A binder for this site on an excisionase-family DNA-binding domain from Roseobacteraceae faced a mixed chemical problem. Proline, leucine and tryptophan offered nonpolar surface to cover, while nearby backbone groups, threonines and charged side chains needed either polar partners or access to water.

Target sequence: MCCSKNSGCDDLRLLSRKQLIRRWQCGSDALFWRAERDGLLLPHRDGRRTGYAEGDVFAFEGGRPPKGLLEAYRADLMTPDDVAARCPLTRGTILDRARKGVLPARRIGTAWRFVPAEVARWLKTWP

Starting minibinder: MSEEEKLEIAIKLGREKFKKAGLEKEFDKMLKWFRENFDGSPEEFLEVVEKTFKITKEAKEASQ

Here is the predicted structure of the unmutated complex.
Amino acid sequence: MCCSKNSGCDDLRLLSRKQLIRRWQCGSDALFWRAERDGLLLPHRDGRRTGYAEGDVFAFEGGRPPKGLLEAYRADLMTPDDVAARCPLTRGTILDRARKGVLPARRIGTAWRFVPAEVARWLKTWP
Amino acid sequence: MSEEEKLEIAIKLGREKFKKAGLEKEFDKMLKWFRENFDGSPEEFLEVVEKTFKITKEAKEASQ
């Protein structure tokens, strides 16, 4: 059986604000308020709880996962310091590469964040 | 020459290269990372030095 009741292969996955703040390692009520105000990330209600559809979260972050890479993109995002810890480059160099668009990066509010799978791929072809 | 001796020479040469470019602090971070994450050869270290220098120098020049 490729799908079980526990896995929910086709179910809409909802993430809470707490899960998103953990994923992003940043965030505040103001971030979510601005995202809703600007139509960038809208909540879904499930009874009394507010959640965010995973697909909408990916779009808010800057793009959906490539086909076949969904699980890799579910990993919590890395900070610039997290990336620097995995390579010989400094935090400042990491930020420079992100600003130039050569290191794939996401913006969460004013913060730079990185998908672990994209960082790993960049490090293999680097420089 | 031993692998350890080869590595120490590579470290001295790499440090001087970075220092001449004003990047000695960046070299120190790279060396710390290498020692903590690699049980690597002098040849692997030299490859890391070359790749790291290129990117780090570009980043420093862009921030000037």

All structures and binding outcomes here were predicted by computation, and none was measured.

The binder had 64 residues, so every higher number below belongs to the target. Binder helix 2 lay against the target loop from Cys87 to Thr90, while helix 3 also reached Thr93, Asp96, Arg97 and the terminal Trp126 and Pro127. Each variant was made from the incumbent, the best design so far, and its swaps were kept only if it ranked higher.

## Variant 1: Thr52→Ser + Ile55→Val

Checked in silico, Thr52→Ser + Ile55→Val looked like a downgrade. Both original residues had rested against target Leu89, and Ile55 also met Arg97 and Trp126. Each swap removed one carbon, perhaps thinning that packing, but no reliable complex emerged to show it.

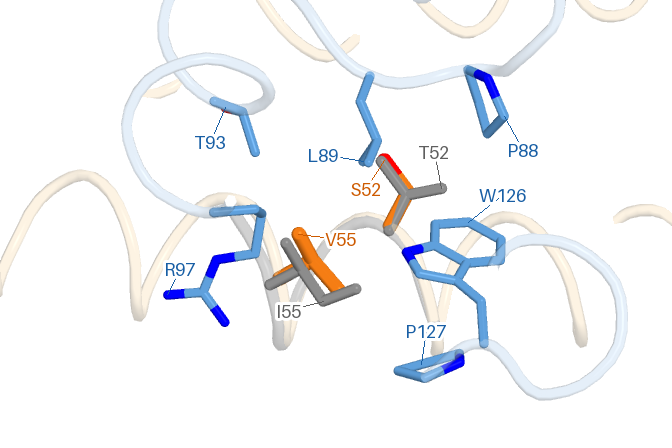
Thr52→Ser + Ile55→Val overlaid on the earlier pose near target Leu89, Arg97 and Trp126, with old side chains gray, new ones orange and target residues blue. In every panel, a dashed line is a polar contact in that particular model; some don't hold up in repeat predictions, and the text doesn't count them.

## Variant 2: Trp33→Val + Ala59→Leu

After Trp33→Val + Ala59→Leu, the binder was predicted to hold the target more loosely than the incumbent did. Trp33 had covered target Arg86, Cys87 and Pro88, while Ala59 sat against Thr93 and Asp96. The new placement was uncertain, so losing the broad ring and crowding position 59 were both possible causes.

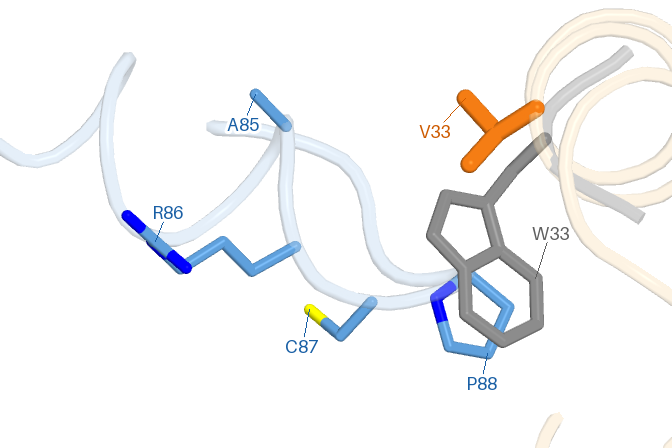
Trp33→Val overlaid on the earlier pose beside target Arg86, Cys87 and Pro88.

## Variant 3: Lys29→Gly + Glu58→Tyr

With Lys29→Gly + Glu58→Tyr present, the modelled hold loosened. Lys29 had donated hydrogen bonds to the target backbone at Ala84, Cys87 and Leu89, and Glu58 had formed a salt bridge with Arg97. Glycine has no side chain and tyrosine no charge, so either loss could explain why no dependable pose was found.

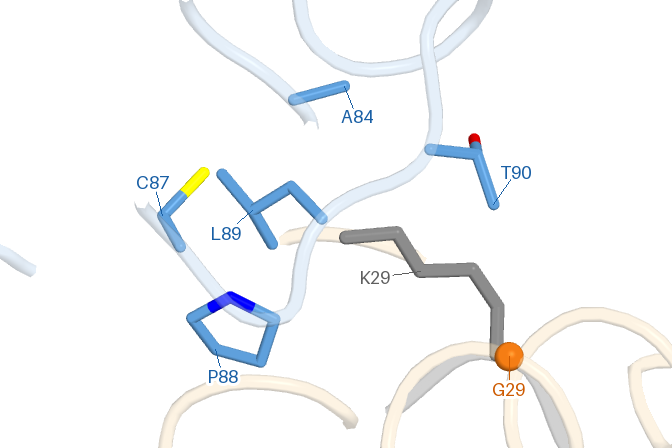
Lys29→Gly overlaid on the earlier pose near target Ala84, Cys87 and Leu89.

## Variant 4: Glu58→Asn + Ala59→Ile

The Glu58→Asn + Ala59→Ile variant was a weaker predicted binder than the incumbent. It removed the charge facing target Arg97 and added a branched side chain where alanine had met Thr93 and Asp96. Either might have hurt, and the new contacts could not be assigned.

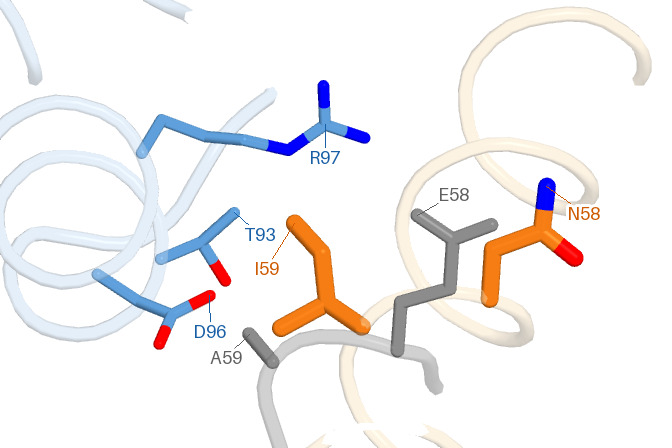
Glu58→Asn + Ala59→Ile beside target Thr93, Asp96 and Arg97.

## Variant 5: Met30→Tyr + Glu58→Tyr

Built from the incumbent, Met30→Tyr + Glu58→Tyr was computed to be the weaker binder, with no settled pose. Flexible Met30 had leaned on target Pro88, where a rigid ring may have fitted poorly. However, losing the charge pair with Arg97 could have been enough alone.

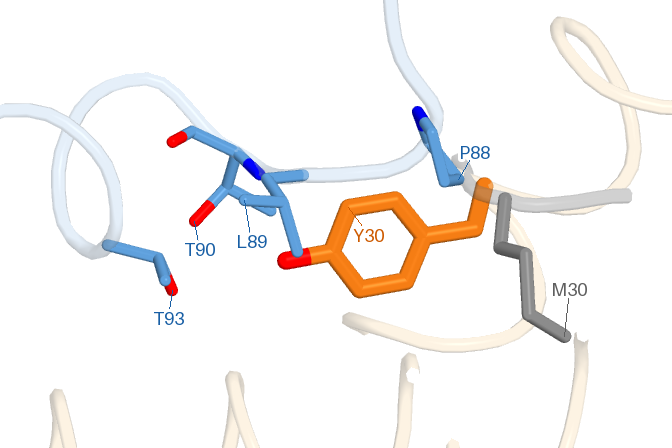
Met30→Tyr overlaid on the earlier pose near target Pro88 and Leu89.

## Variant 6: Ile55→Gln

In silico, Ile55→Gln looked like a step down. A polar amide replaced the hydrocarbon touching target Leu89, Arg97 and Trp126, and the binder could no longer be placed reliably. In this sequence background, glutamine apparently did not make up for isoleucine's packing.

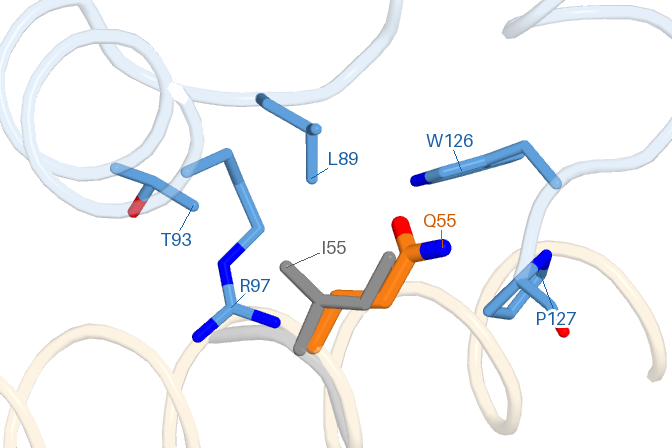
Ile55→Gln overlaid on the earlier pose among target Leu89, Arg97 and Trp126.

## Variant 7: Lys29→Ile + Glu58→His

After Lys29→Ile + Glu58→His, the predicted grip was looser and the geometry uncertain. Isoleucine's side chain could not reproduce lysine's hydrogen bonds to the target backbone, and mostly neutral histidine was probably a poor substitute for glutamate opposite Arg97.

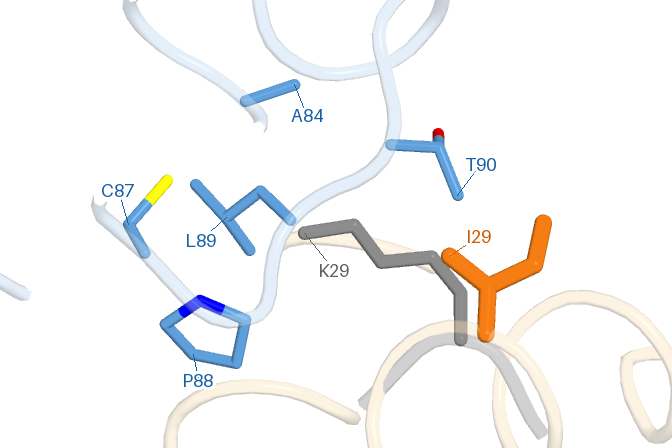
Lys29→Ile overlaid on the earlier pose beside target Ala84, Cys87 and Leu89.

## Variant 8: Lys51→Ile + Ile55→Leu

With Lys51→Ile + Ile55→Leu in place, the computed hold weakened. Lys51 had lain against target Trp126 and Pro127, a reminder that lysine's long hydrocarbon stem can pack too. Shortening it, or reshaping residue 55 beside Leu89, may have spoiled the fit, though no trustworthy structure showed how.

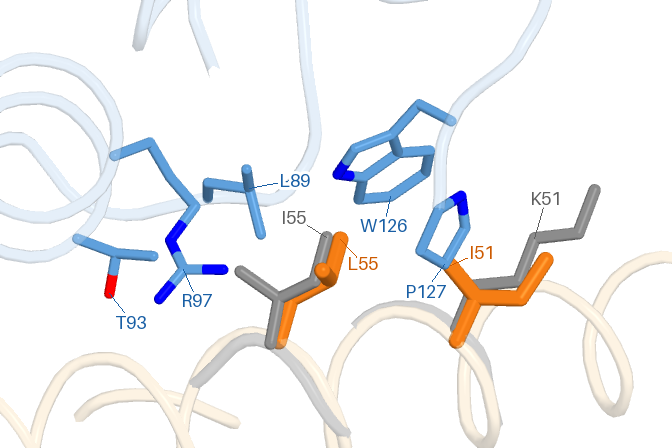
Lys51→Ile + Ile55→Leu overlaid on the earlier pose near target Leu89, Trp126 and Pro127.

## Variant 9: Lys29→Arg + Phe38→Glu

The Lys29→Arg + Phe38→Glu variant was a weaker binder in the model and lacked a clear pose. Arginine kept the charge, but its broad, flat tip may not have suited the target carbonyls around Lys29. Binder loop residue Phe38 had no stable target contact, so any effect there may have been indirect.

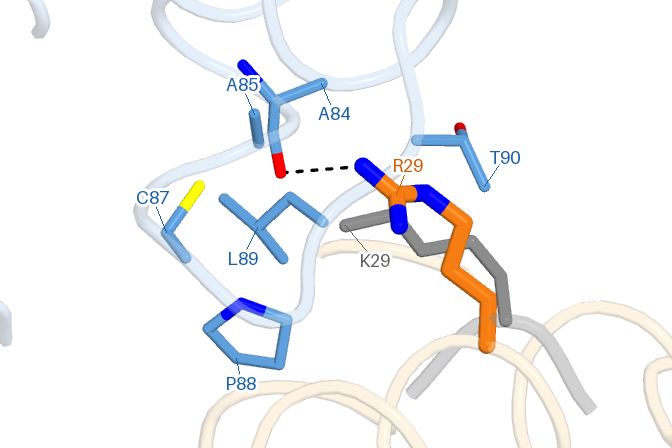
Lys29→Arg beside target Ala84, Cys87 and Leu89.

## Variant 10: Lys51→Arg + Glu58→Met

Made from the incumbent, Lys51→Arg + Glu58→Met came out as the weaker predicted binder. Methionine could not pair with the charge of target Arg97, and arginine put a bulkier tip near Trp126. No reliable pose distinguished these possibilities, and the starting design remained the incumbent.

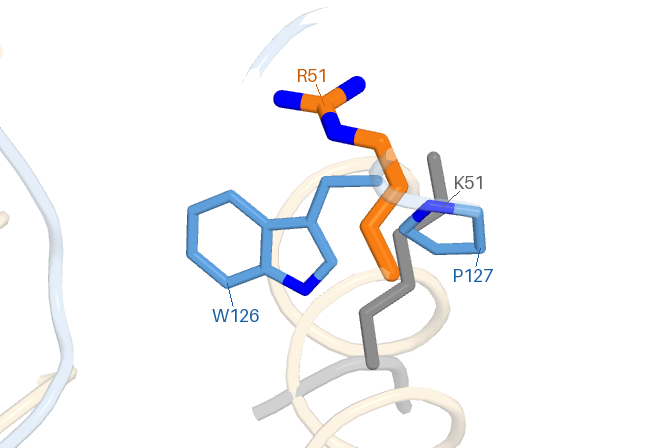
Lys51→Arg beside target Trp126 and Pro127.

## Variant 11: Thr56→Ser

Checked in silico, Thr56→Ser looked like an upgrade and was carried forward. Threonine had grazed target Leu89 and Thr93, whereas serine, one methyl smaller, brushed only Thr93. Binder Lys29 also lost its contact with Pro88. These contacts did not explain the gain.

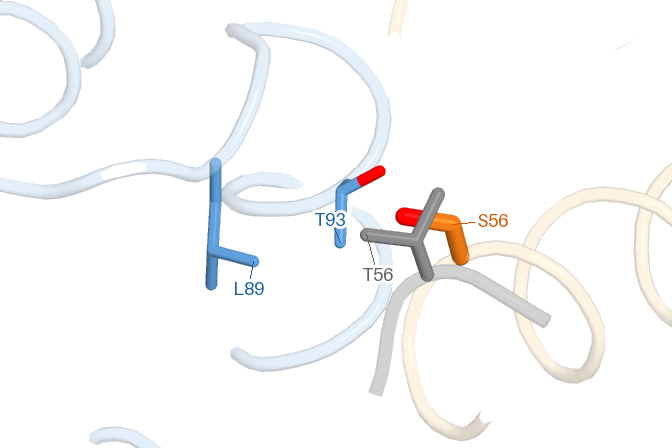
Thr56→Ser near target Leu89 and Thr93.

## Variant 12: Glu58→Lys

After Glu58→Lys, the binder was predicted to hold on far more loosely, with no credible pose. This lone swap put a positive charge where an acid had paired with target Arg97, with Lys100 also nearby. Attraction had probably turned into repulsion.

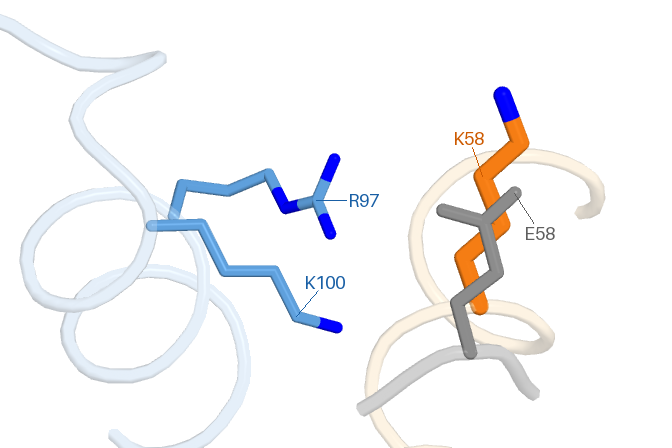
Glu58→Lys near target Arg97 and Lys100.

## Variant 13: Glu26→Asp + Val48→Phe

With Glu26→Asp + Val48→Phe present, the modelled hold slackened. Residue 26 still touched target Thr90, while phenylalanine kept valine's contact with Pro88 and added Trp126 and Pro127. The broader contact brought no net benefit, perhaps because the ring crowded this part of the interface.

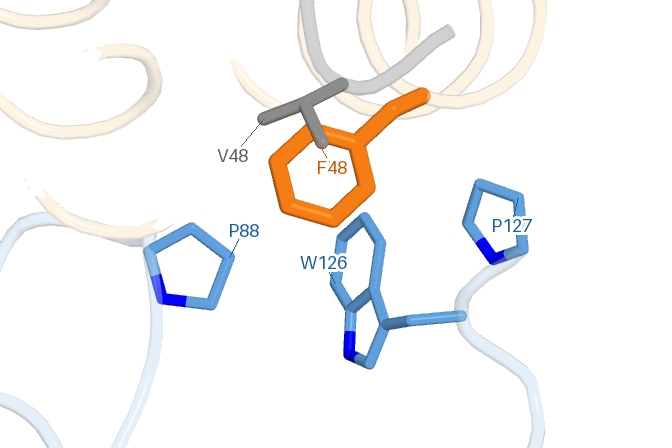
Val48→Phe among target Pro88, Trp126 and Pro127.

## Variant 14: Glu47→Lys + Ile55→Gln

The Glu47→Lys + Ile55→Gln variant was a stronger predicted binder and became the incumbent. Lys47 settled against target Pro127, which glutamate had only skimmed. Gln55 gave up Leu89 but kept Arg97 and Trp126, adding a hydrogen bond to Arg97. A backbone hydrogen bond also appeared between binder Glu58 and target Lys100.

Ile55→Gln had lost on its own in variant 6, so context mattered. Lys47 may have suited the negatively charged end of the target chain, or Ser56 may have helped accommodate glutamine. Neither new swap could be credited separately.

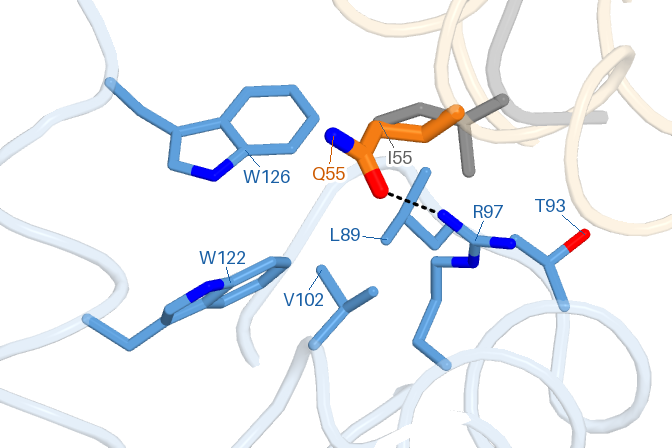
Ile55→Gln among target Leu89, Arg97 and Trp126.

## Variant 15: Glu26→Asp + Val49→Ala

Built from the incumbent, Glu26→Asp + Val49→Ala was computed to be the stronger binder, and both swaps were kept. The shorter acid formed a hydrogen bond to target Thr90, while residue 49 made no lasting target contact in either form. Binder Trp33 gained a hydrogen bond to the Arg86 backbone and Lys29 packed against Ala84, although the recent bonds to Arg97 and Lys100 disappeared.

Helix 2 may have seated better. Since Glu26→Asp had also appeared in a losing variant, aspartate alone could not take the credit.

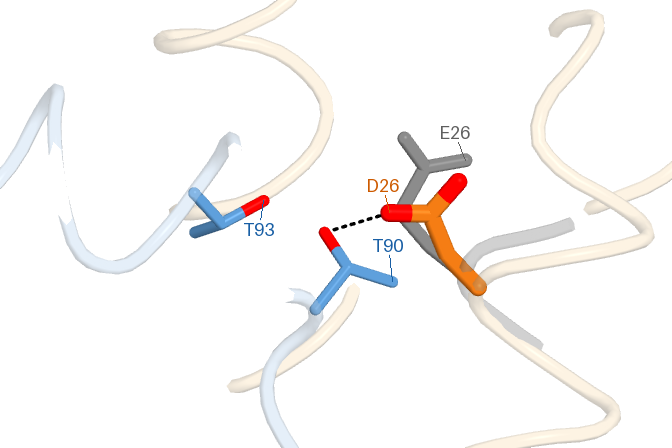
Glu26→Asp near target Thr90 and Thr93.

## Variant 16: Gln55→Lys

In silico, Gln55→Lys looked like a severe downgrade. Glutamine had rested against target Arg97, so lysine probably brought like charges together, although the resulting complex was too uncertain to confirm it.

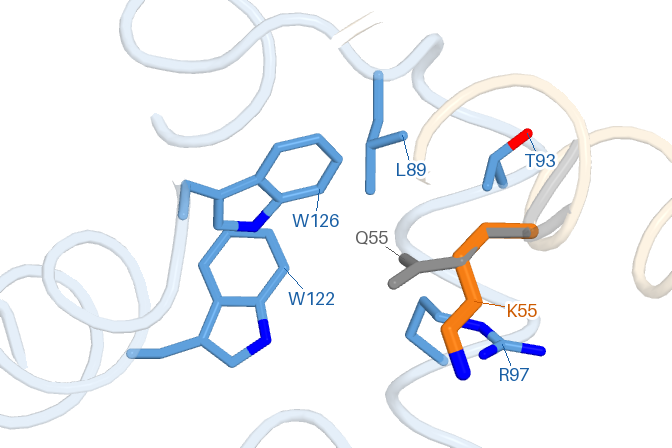
Gln55→Lys overlaid on the earlier pose near target Leu89, Arg97 and Trp126.

## Variant 17: Val48→Ala + Thr52→Val

After Val48→Ala + Thr52→Val, the predicted grip was looser than the incumbent's. Val52 firmed up threonine's glancing contacts with target Pro88, Leu89 and Trp126, but Ala48 lost Pro88 and only grazed Trp126 and Pro127. Hydrogen bonds from binder Trp33 to Arg86 and from Lys51 to Thr125 also vanished, suggesting that the losses outweighed the new packing.

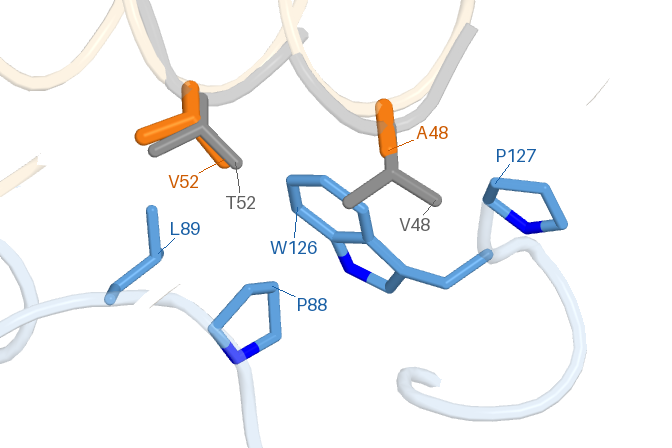
Val48→Ala + Thr52→Val beside target Pro88, Leu89, Trp126 and Pro127.

## Variant 18: Ala59→Thr

With Ala59→Thr present, the computed hold loosened sharply. Threonine kept alanine's contacts with target Thr93 and Asp96 and even hydrogen-bonded to Asp96, while binder Gln55 reached Leu89. Yet Asp26 lost its bond to Thr90. The extra bulk may have shifted the binder, though the contacts hardly explained so large a drop.

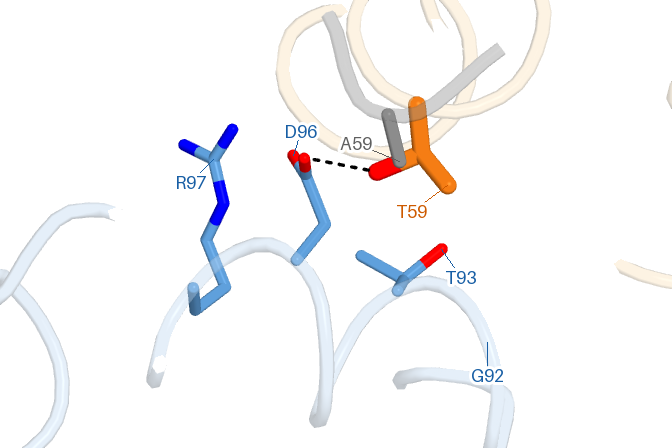
Ala59→Thr beside target Thr93 and Asp96.

## Variant 19: Phe38→Trp + Ala59→Glu

The Phe38→Trp + Ala59→Glu variant was a far weaker predicted binder, with no convincing pose. Glutamate probably brought both crowding and repulsion to target Asp96. Enlarging Phe38, which had lightly brushed Pro127, might also have contributed.

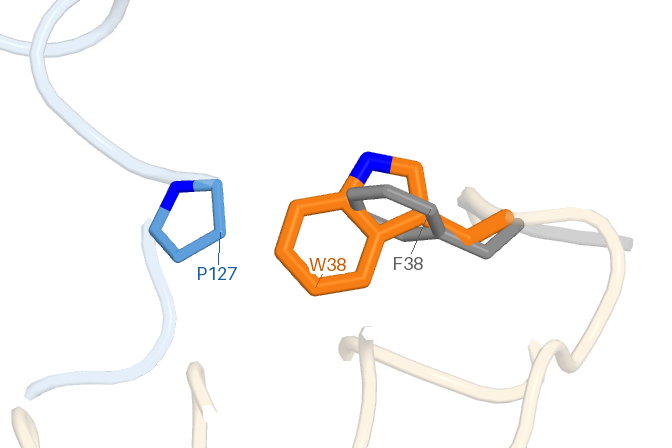
Phe38→Trp overlaid on the earlier pose near target Pro127.

## The resulting design

Variant 15 was the overall best and was predicted to bind far better than the start. It carried Glu26→Asp + Glu47→Lys + Val49→Ala + Ile55→Gln + Thr56→Ser, and its interface was modelled with confidence.

Final sequence: MSEEEKLEIAIKLGREKFKKAGLEKDFDKMLKWFRENFDGSPEEFLKVAEKTFKQSKEAKEASQ

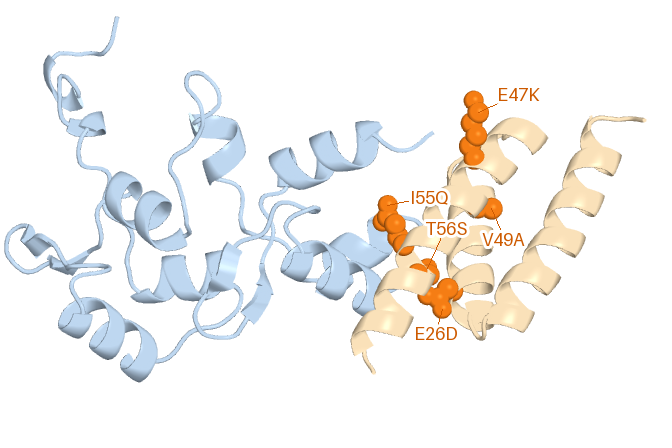
The whole final complex, with the target pale blue, the binder pale orange and side chains that differ from the start as orange spheres.

On binder helix 2, the predictions favored side chains that gripped the target loop and its flank: Lys29 and Trp33 donating hydrogen bonds to backbone, Met30 against Pro88, and Asp26 bonded to Thr90. On helix 3, they favored a medium nonpolar residue at 48 on Pro88, lysines at 47 and 51 along the target's tail, neutral Gln55 and acidic Glu58 at Arg97, and a small alanine at 59. Small residues at 49 and 56 accompanied gains despite little or no target contact.

The predictions most strongly disfavored positive charge facing Arg97 and anything larger than alanine at 59. Every variant replacing Lys29, Trp33 or Lys51 also lost, though always alongside another swap. Added packing or a new hydrogen bond was no guarantee of improvement, and each had to be weighed against what changed across the rest of the interface.